Researcher: The target is a bacterial VOC domain-containing protein: MNFTPSGLNHITIRVNRIDASKEFYGDILGFEVIRTMGQSMAVYDIGGGDTMVIVEAETSYDPTSRDFRVDHFGFYVDSAKKIDELAKYFREKEVTIMSGPANRKKGRFLFIADPDGNMIEFMFEEE

The starting minibinder is: VSPEQARLDRIAARRAEATFRRVAKAKGASDQEIENVVQSMYSSGASGFQIGRLFRATTEWLRRE

Here is the predicted structure of the unmutated complex.
């Protein structure tokens, strides 16, 4: 059988401090909160019917750790100009920009870090 | 991170850069596009470890095309 999923429905990440991550994902990135469950979990709309879930970890994770299992995750945006606007906005908000903005053959990219050191890519691709 | 680890990380970053350059060229990137990407990796103040990580992420994206 050839298994091909219809898409990625969600990702759940563990975070050190739920309130810091709510500020980052909800306020700074502007993701709409769909629901919370207690004081330790929040679910965000990330477009396309998909969600991102944050869960407060039971033990602290060193954000500078070199021992991570997910290298990064990324989000599409709809124009190269939006990538530049995000970079300017992230600098104003003092979000860590790890790389970019820059052109990459058929598109433009930007990498940032969240409060836990997760690497996040924003990207535009020409069709 | 120790000074010795930082040195090793810079070496690994240079190796990841070399791989990126080879793959990007094979995929038809112009020299200017390659240099712009390389500059973007080094200009952020990221550690050598993070620079290597960034090159590997971008190289993997290029290989999928």
């Amino acid at each position: 059988m050839n298994f091909t999923p219809s898409g990625l429905n969600h990702i759940t990440i563990r975070v050190n401090r739920i309130d810091a991550s709510k500020e980052f994902y909800g306020d700074i990135l502007g993701f709409e909160v769909i629901r919370t469950m207690g004081q330790s979990m929040a679910v965000y709309d990330i477009g396309g019917g998909d969600t991102m879930v944050i869960v407060e970890a039971e033990t602290s994770y060193d954000p500078t750790s070199r021992d991570f299992r997910v290298d990064h995750f990324g989000f599409y945006v709809d124009s190269a100009k939006k990538i530049d606007e995000l970079a300017k906005y992230f600098r104003e908000k003092e979000v860590t920009i790890m790389s970019g903005p820059a052109n990459r053959k058929k598109g433009r990219f930007l990498f940032i870090a969240d409060p836990d050191g997760n690497m996040i890519e924003f990207m535009f691709e020409e069709e | 991170v120790s000074p010795e680890q930082a040195r090793l990380d810079r070496i690994a970053a240079r190796r990841a850069e070399a791989t990126f350059r080879r793959v990007a060229k094979a995929k038809g990137a112009s020299d200017q596009e390659i240099e712009n990407v390389v500059q973007s990796m080094y200009s952020s103040g990221a550690s050598g470890f993070q620079i290597g990580r960034l090159f590997r992420a971008t190289t993997e994206w290029l290989r999928r095309e």

All structures and changes in binding here are computational predictions, not measurements.

What does p.Phe49Tyr do to the binder?

Modeller: It ranks far lower than the start, which remains our template. Phe49, in the binder's third helix, rests against the target's loop residues Arg66 and Phe68. Tyrosine adds only a hydroxyl, yet the design can no longer be placed reliably on the target. A polar ring tip may be unwelcome here, though there are no new contacts to check that against.

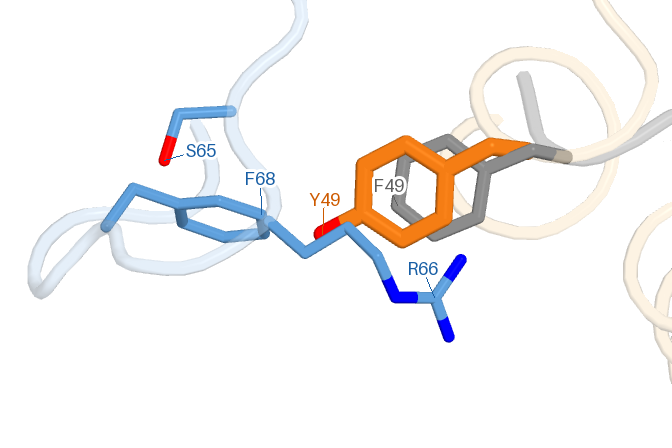
The p.Phe49Tyr site, with the old side chain gray, the new one orange, and target residues Ser65, Arg66 and Phe68 blue. Each close-up shows one of several predicted models, with close polar atoms joined by dashes; the text goes by what most predictions agree on, which may be fewer bonds.

Researcher: How does p.Ser40His fare, in the second helix?

Modeller: The predicted effect is negative. The binder's Ser40 hydrogen-bonds to target Ser99 through both its backbone and its side chain. With histidine the binding pose is uncertain, so I can only infer that a bulky ring fits poorly where a small hydroxyl allows a close approach.

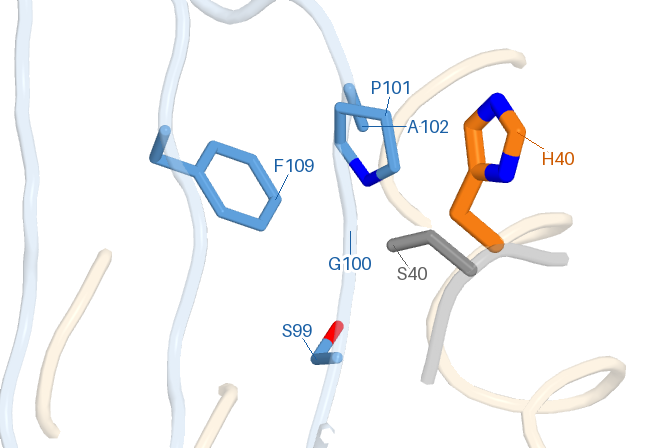
Mutation p.Ser40His, shown with target Ser99, Gly100 and Phe109.

Researcher: And p.Ala57Gln, in the third helix?

Modeller: That design is a much poorer predicted binder. Its original Ala57 only grazes the target's His72 and Phe111, and the glutamine version has no dependable placement. Light contact need not mean spare room: alanine may suit this spot because a longer side chain would hold the helix away from the target.

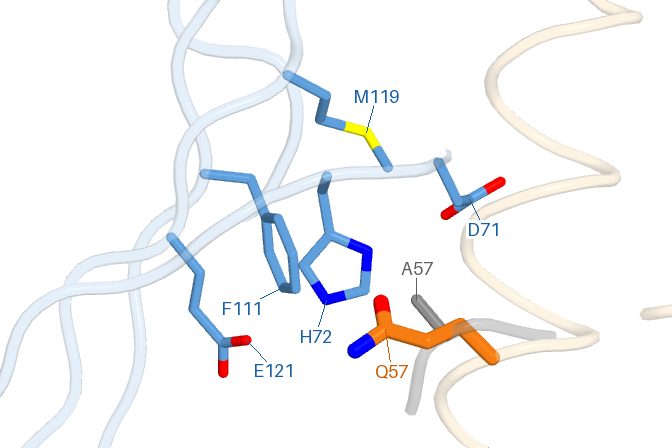
Mutation p.Ala57Gln, with target Asp71, His72, Phe111, Met119 and Glu121.

Researcher: What happens with p.Leu54Gln?

Modeller: It is predicted to diminish binding sharply. Leu54, on the binder's third helix, nestles among target Met98, Ser99, Phe111 and Met119, a largely hydrophobic patch. No convincing complex emerges with glutamine. Burying its amide there would probably cost hydrogen bonds to water without adequately replacing them.

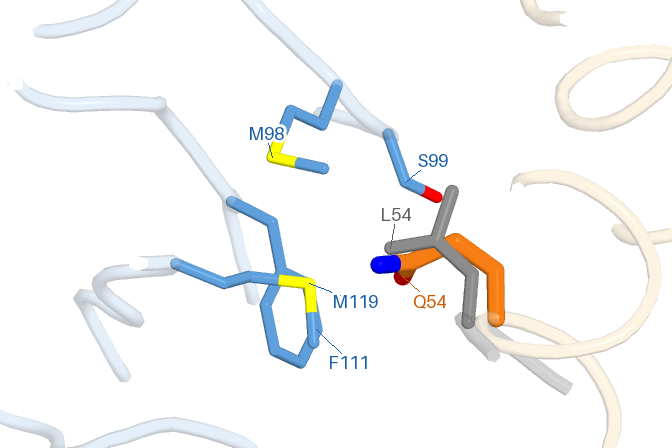
The p.Leu54Gln site and target Met98, Ser99, Phe111 and Met119.

Researcher: What about its neighbour, with p.Arg53Gln?

Modeller: This ranks far below the template. The binder's Arg53 lies against target Phe68 and Met119, forms a salt bridge with target Asp71, and hydrogen-bonds to that residue's backbone. Glutamine is shorter and neutral, so it presumably cannot serve all those roles, and the design has no trustworthy pose.

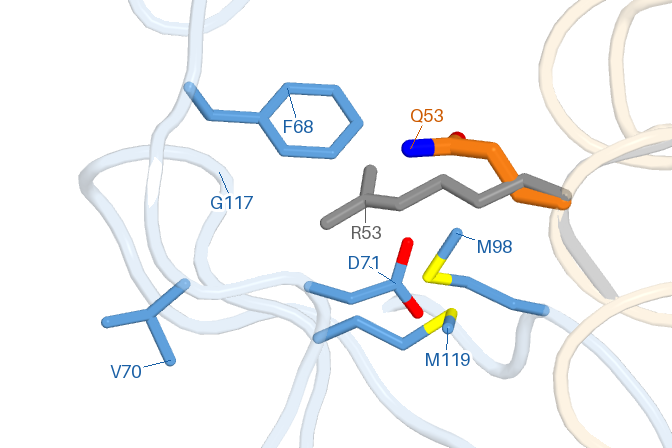
Mutation p.Arg53Gln laid onto the template's pose, with target Phe68, Asp71 and Met119.

Researcher: How does p.Met41Gln compare?

Modeller: It ranks lower. Met41, in the binder's second helix, leans on Phe109 in a target strand. Glutamine is similar in length but more polar, which suggests that the aromatic ring prefers a nonpolar partner. The mutant's placement is too uncertain to confirm this.

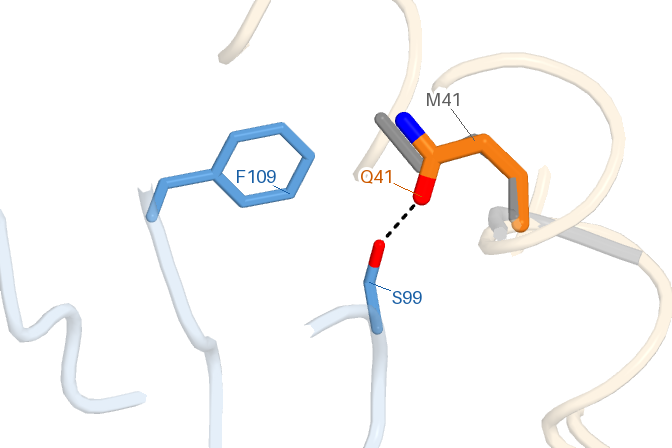
Mutation p.Met41Gln beside target Ser99 and Phe109.

Researcher: What is the prediction for p.Arg53Val?

Modeller: A strongly negative effect, with no reliable binding arrangement. Valine is hydrophobic, but it lacks both the length that arginine lays along target Phe68 and Met119 and the charge that pairs with target Asp71. It is also less suited to a helix, and any of these could contribute.

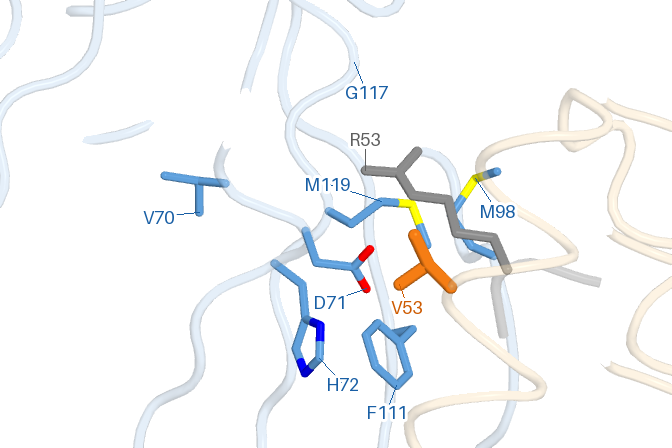
The p.Arg53Val site, with target Val70, Asp71, His72 and Met119.

Researcher: What do p.Gln5Glu/p.Glu65Asn do together?

Modeller: The ranking is essentially unchanged, so the template stays. In the binder's first helix, Gln5 touches target Arg66, whereas Glu5 has no lasting partner. At the binder's other end, Glu65 has none, whereas Asn65 makes a backbone hydrogen bond to target Lys105, which binder Trp61 now also touches. The loss and gains may cancel, or each may matter little.

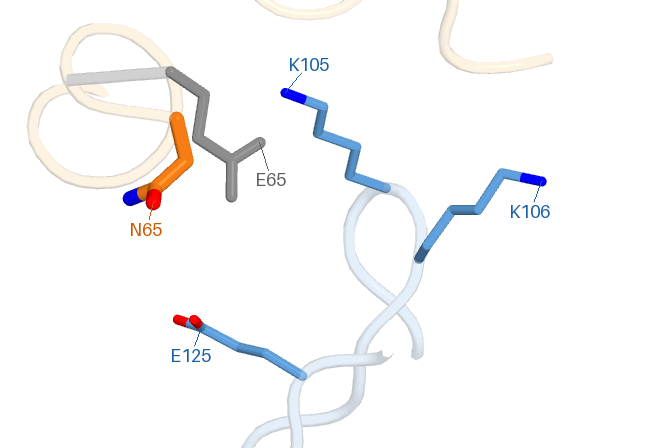
The p.Glu65Asn mutation, with target Lys105, Lys106 and Glu125.

Researcher: And p.Ser44Asn, in the loop after the second helix?

Modeller: It ranks higher and becomes the template. The binder's Ser44 touches target Met98 and hydrogen-bonds to its backbone. Asn44 lacks that bond in this design but sits against both Ile97 and Met98 of the target. The somewhat larger side chain seems to gain by covering more of this loop.

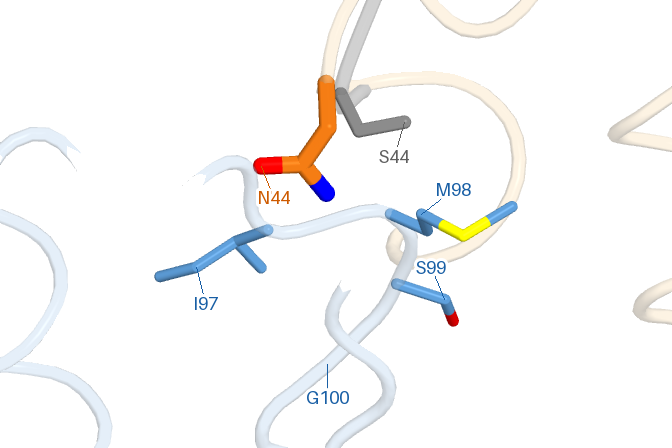
Mutation p.Ser44Asn alongside target Ile97, Met98, Ser99 and Gly100.

Researcher: What does p.Asn44Phe do at the same position?

Modeller: It makes a poorer predicted binder, so Asn44 is kept. Phenylalanine loses the asparagine's contacts with target Ile97 and Met98 and finds no stable replacement. The binder's Leu54 also loses touch with target Met119. Extra bulk is evidently not enough, and a compact polar residue appears to fit this loop better.

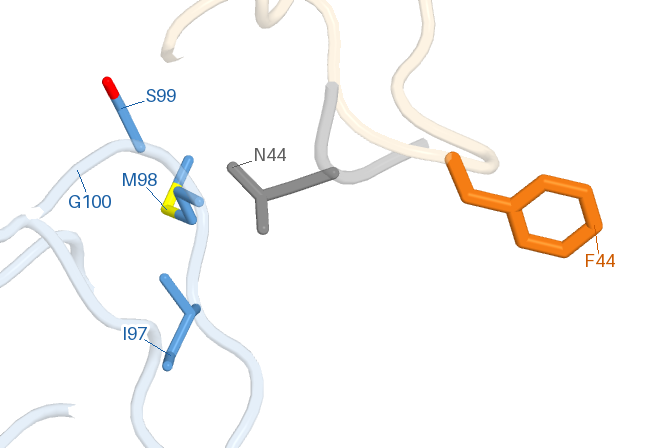
Mutation p.Asn44Phe alongside target Ile97, Met98, Ser99 and Gly100.

Researcher: How about p.Asp9Leu/p.Arg53Lys?

Modeller: The pair is predicted to diminish binding greatly. In the template, binder Asp9 forms a salt bridge with target Arg66, and binder Arg53 with target Asp71. Leucine removes the first charge, while lysine keeps the second but lacks arginine's broad hydrogen-bonding group. The resulting pose is unreliable, and the blame cannot be divided between the mutations.

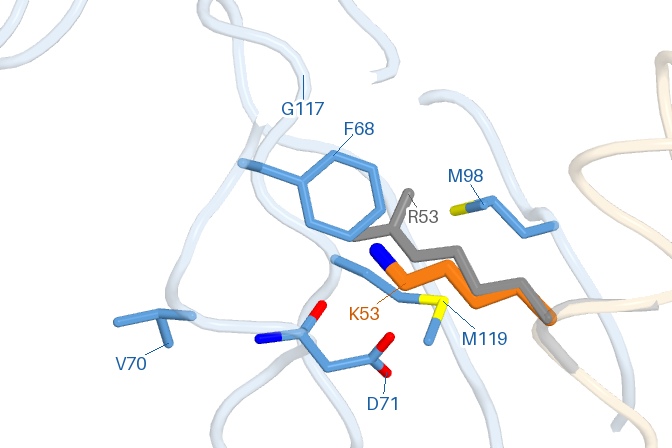
The p.Arg53Lys mutation laid onto the template's pose, with target Phe68, Asp71 and Met119.

Researcher: What comes of p.Phe49His?

Modeller: It ranks much lower. Histidine still meets target Arg66 and Phe68, just as phenylalanine does, so the contacts alone do not explain the drop. Its smaller, more polar ring may simply pack less favorably against them.

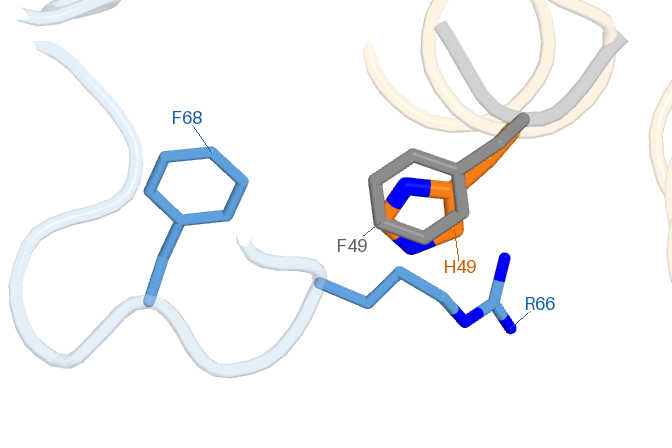
Mutation p.Phe49His, with target Arg66 and Phe68.

Researcher: And p.Phe49Tyr, now that the template carries Asn44?

Modeller: The predicted effect is negative. Tyrosine keeps the contact with target Arg66 but loses the one with target Phe68. That fits the idea that the hydroxyl disturbs how the ring sits against this loop.

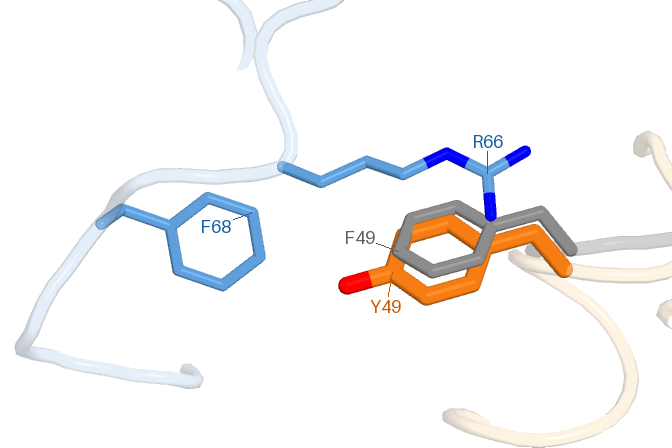
The p.Phe49Tyr site, with target Arg66 and Phe68.

Researcher: What does p.Ala46Leu do?

Modeller: It is predicted to boost binding, and it joins Asn44 in the template. Ala46, in the same binder loop, makes no persistent contact, while leucine reaches target Met98, a good nonpolar partner. Hydrogen bonds also appear from binder Asn44 to the backbone of target Met98, and from binder Trp61 to target Glu125. The added packing may help seat the wider interface.

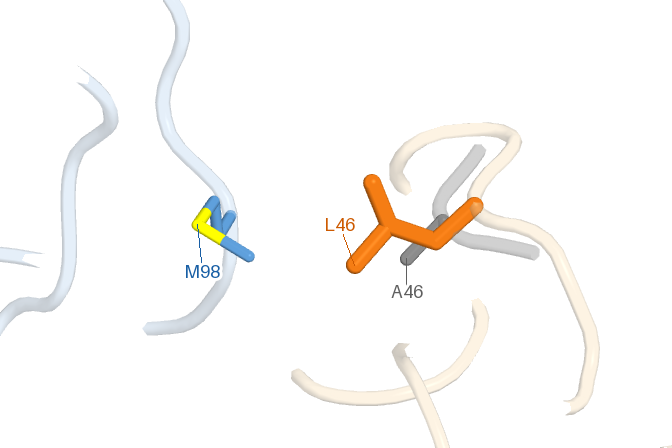
Mutation p.Ala46Leu next to target Met98.

Researcher: With Leu46 in place, how does p.Phe49Tyr rank?

Modeller: Far lower than the template. Here tyrosine retains both of phenylalanine's target partners, Arg66 and Phe68, but the binder's Arg53 loses its packing against target Asp71. Positions 49 and 53 are about a helical turn apart, so a disturbance at one could plausibly spread to the other.

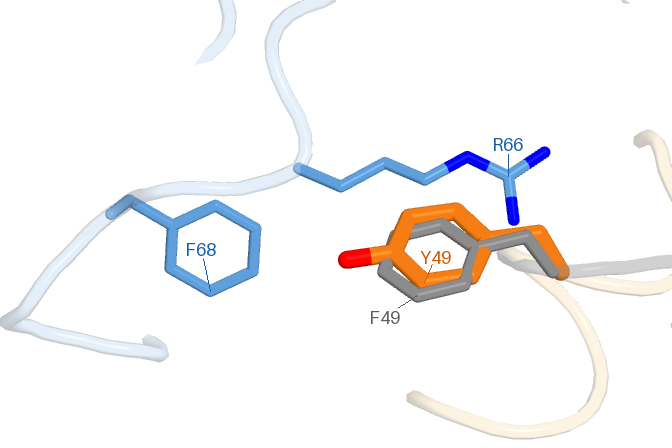
Mutation p.Phe49Tyr, drawn with target Arg66 and Phe68.

Researcher: What about p.Leu62Tyr/p.Glu65Asn?

Modeller: This design is a better predicted binder, and both mutations enter the template. Leu62, late in the binder's third helix, touches target Lys105, while tyrosine spans target Arg104 as well. An aromatic face suits such long, positively charged side chains. Binder Glu65 only brushes target Lys105, whereas Asn65 makes a backbone hydrogen bond to it, as binder Lys27 now does too. The earlier neutral pair also contains p.Glu65Asn, but neither mutation appears alone, so the credit stays with the combination.

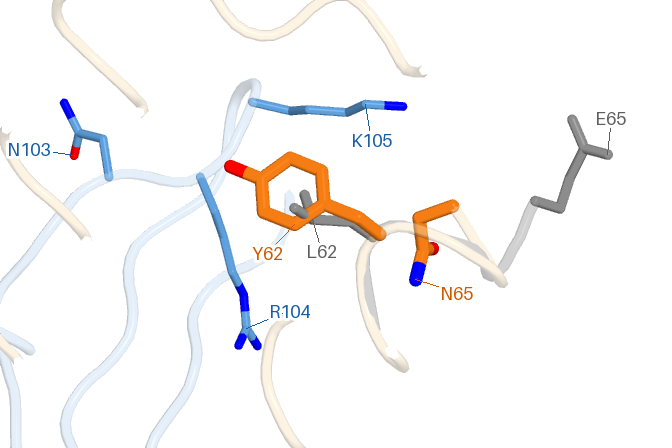
Mutations p.Leu62Tyr/p.Glu65Asn, with target Asn103, Arg104 and Lys105.

Researcher: And p.Phe49Tyr on this template?

Modeller: It ranks lower, so Phe49 stays. Tyrosine touches target Arg66 but no longer target Phe68, and binder Arg53 again loses its packing against target Asp71. The added contacts elsewhere apparently do not make this site tolerant of the hydroxyl.

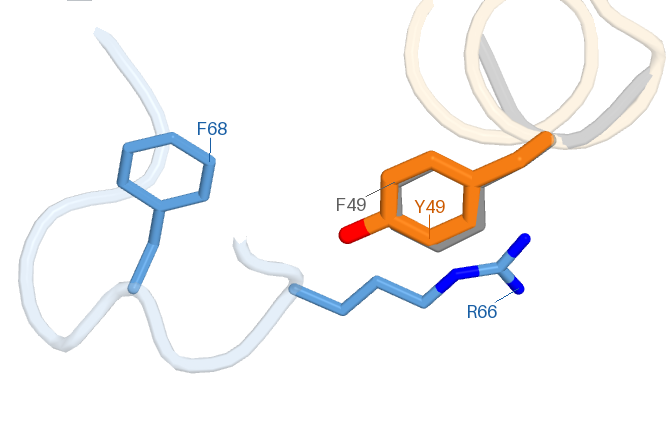
A close-up of p.Phe49Tyr with target Arg66 and Phe68.

Researcher: Which design ranks highest overall?

Modeller: The one carrying p.Ser44Asn/p.Ala46Leu/p.Leu62Tyr/p.Glu65Asn. It ranks far above the start, and its interface is predicted with confidence.

Its sequence is: VSPEQARLDRIAARRAEATFRRVAKAKGASDQEIENVVQSMYSNGLSGFQIGRLFRATTEWYRRN

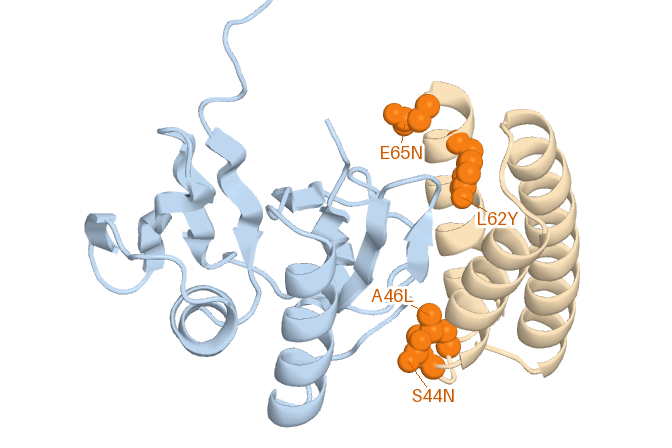
The whole final complex, with the target pale blue, the binder pale orange, and side chains that differ from the start as orange spheres.

Researcher: What does this target want from a binder?

Modeller: The predictions favor an interface centred on the binder's third helix. Position 49 is best served by phenylalanine's nonpolar ring against target Arg66 and Phe68. Position 53 favors arginine, long enough to lie along target Phe68 and Met119 and charged to pair with target Asp71. Position 54 favors hydrophobic leucine in the target's Met98, Phe111 and Met119 patch, and position 57 a small alanine. On the second helix, they prefer a small hydrogen-bonding serine at 40, facing target Ser99, and nonpolar methionine at 41, facing target Phe109.

Around that core, they favor fuller coverage of the target's loops: binder Asn44 and Leu46 by target Ile97 and Met98, and binder Tyr62 together with Asn65 by target Arg104 and Lys105. The binder's Asp9 and Trp61 also reach target Arg66 and Glu125, respectively, though no design isolates their worth.

They disfavor polar rings at binder position 49, glutamine in place of the hydrophobic residues at 41 and 54, replacing Arg53, and bulkier side chains such as histidine at 40, phenylalanine at 44 or glutamine at 57.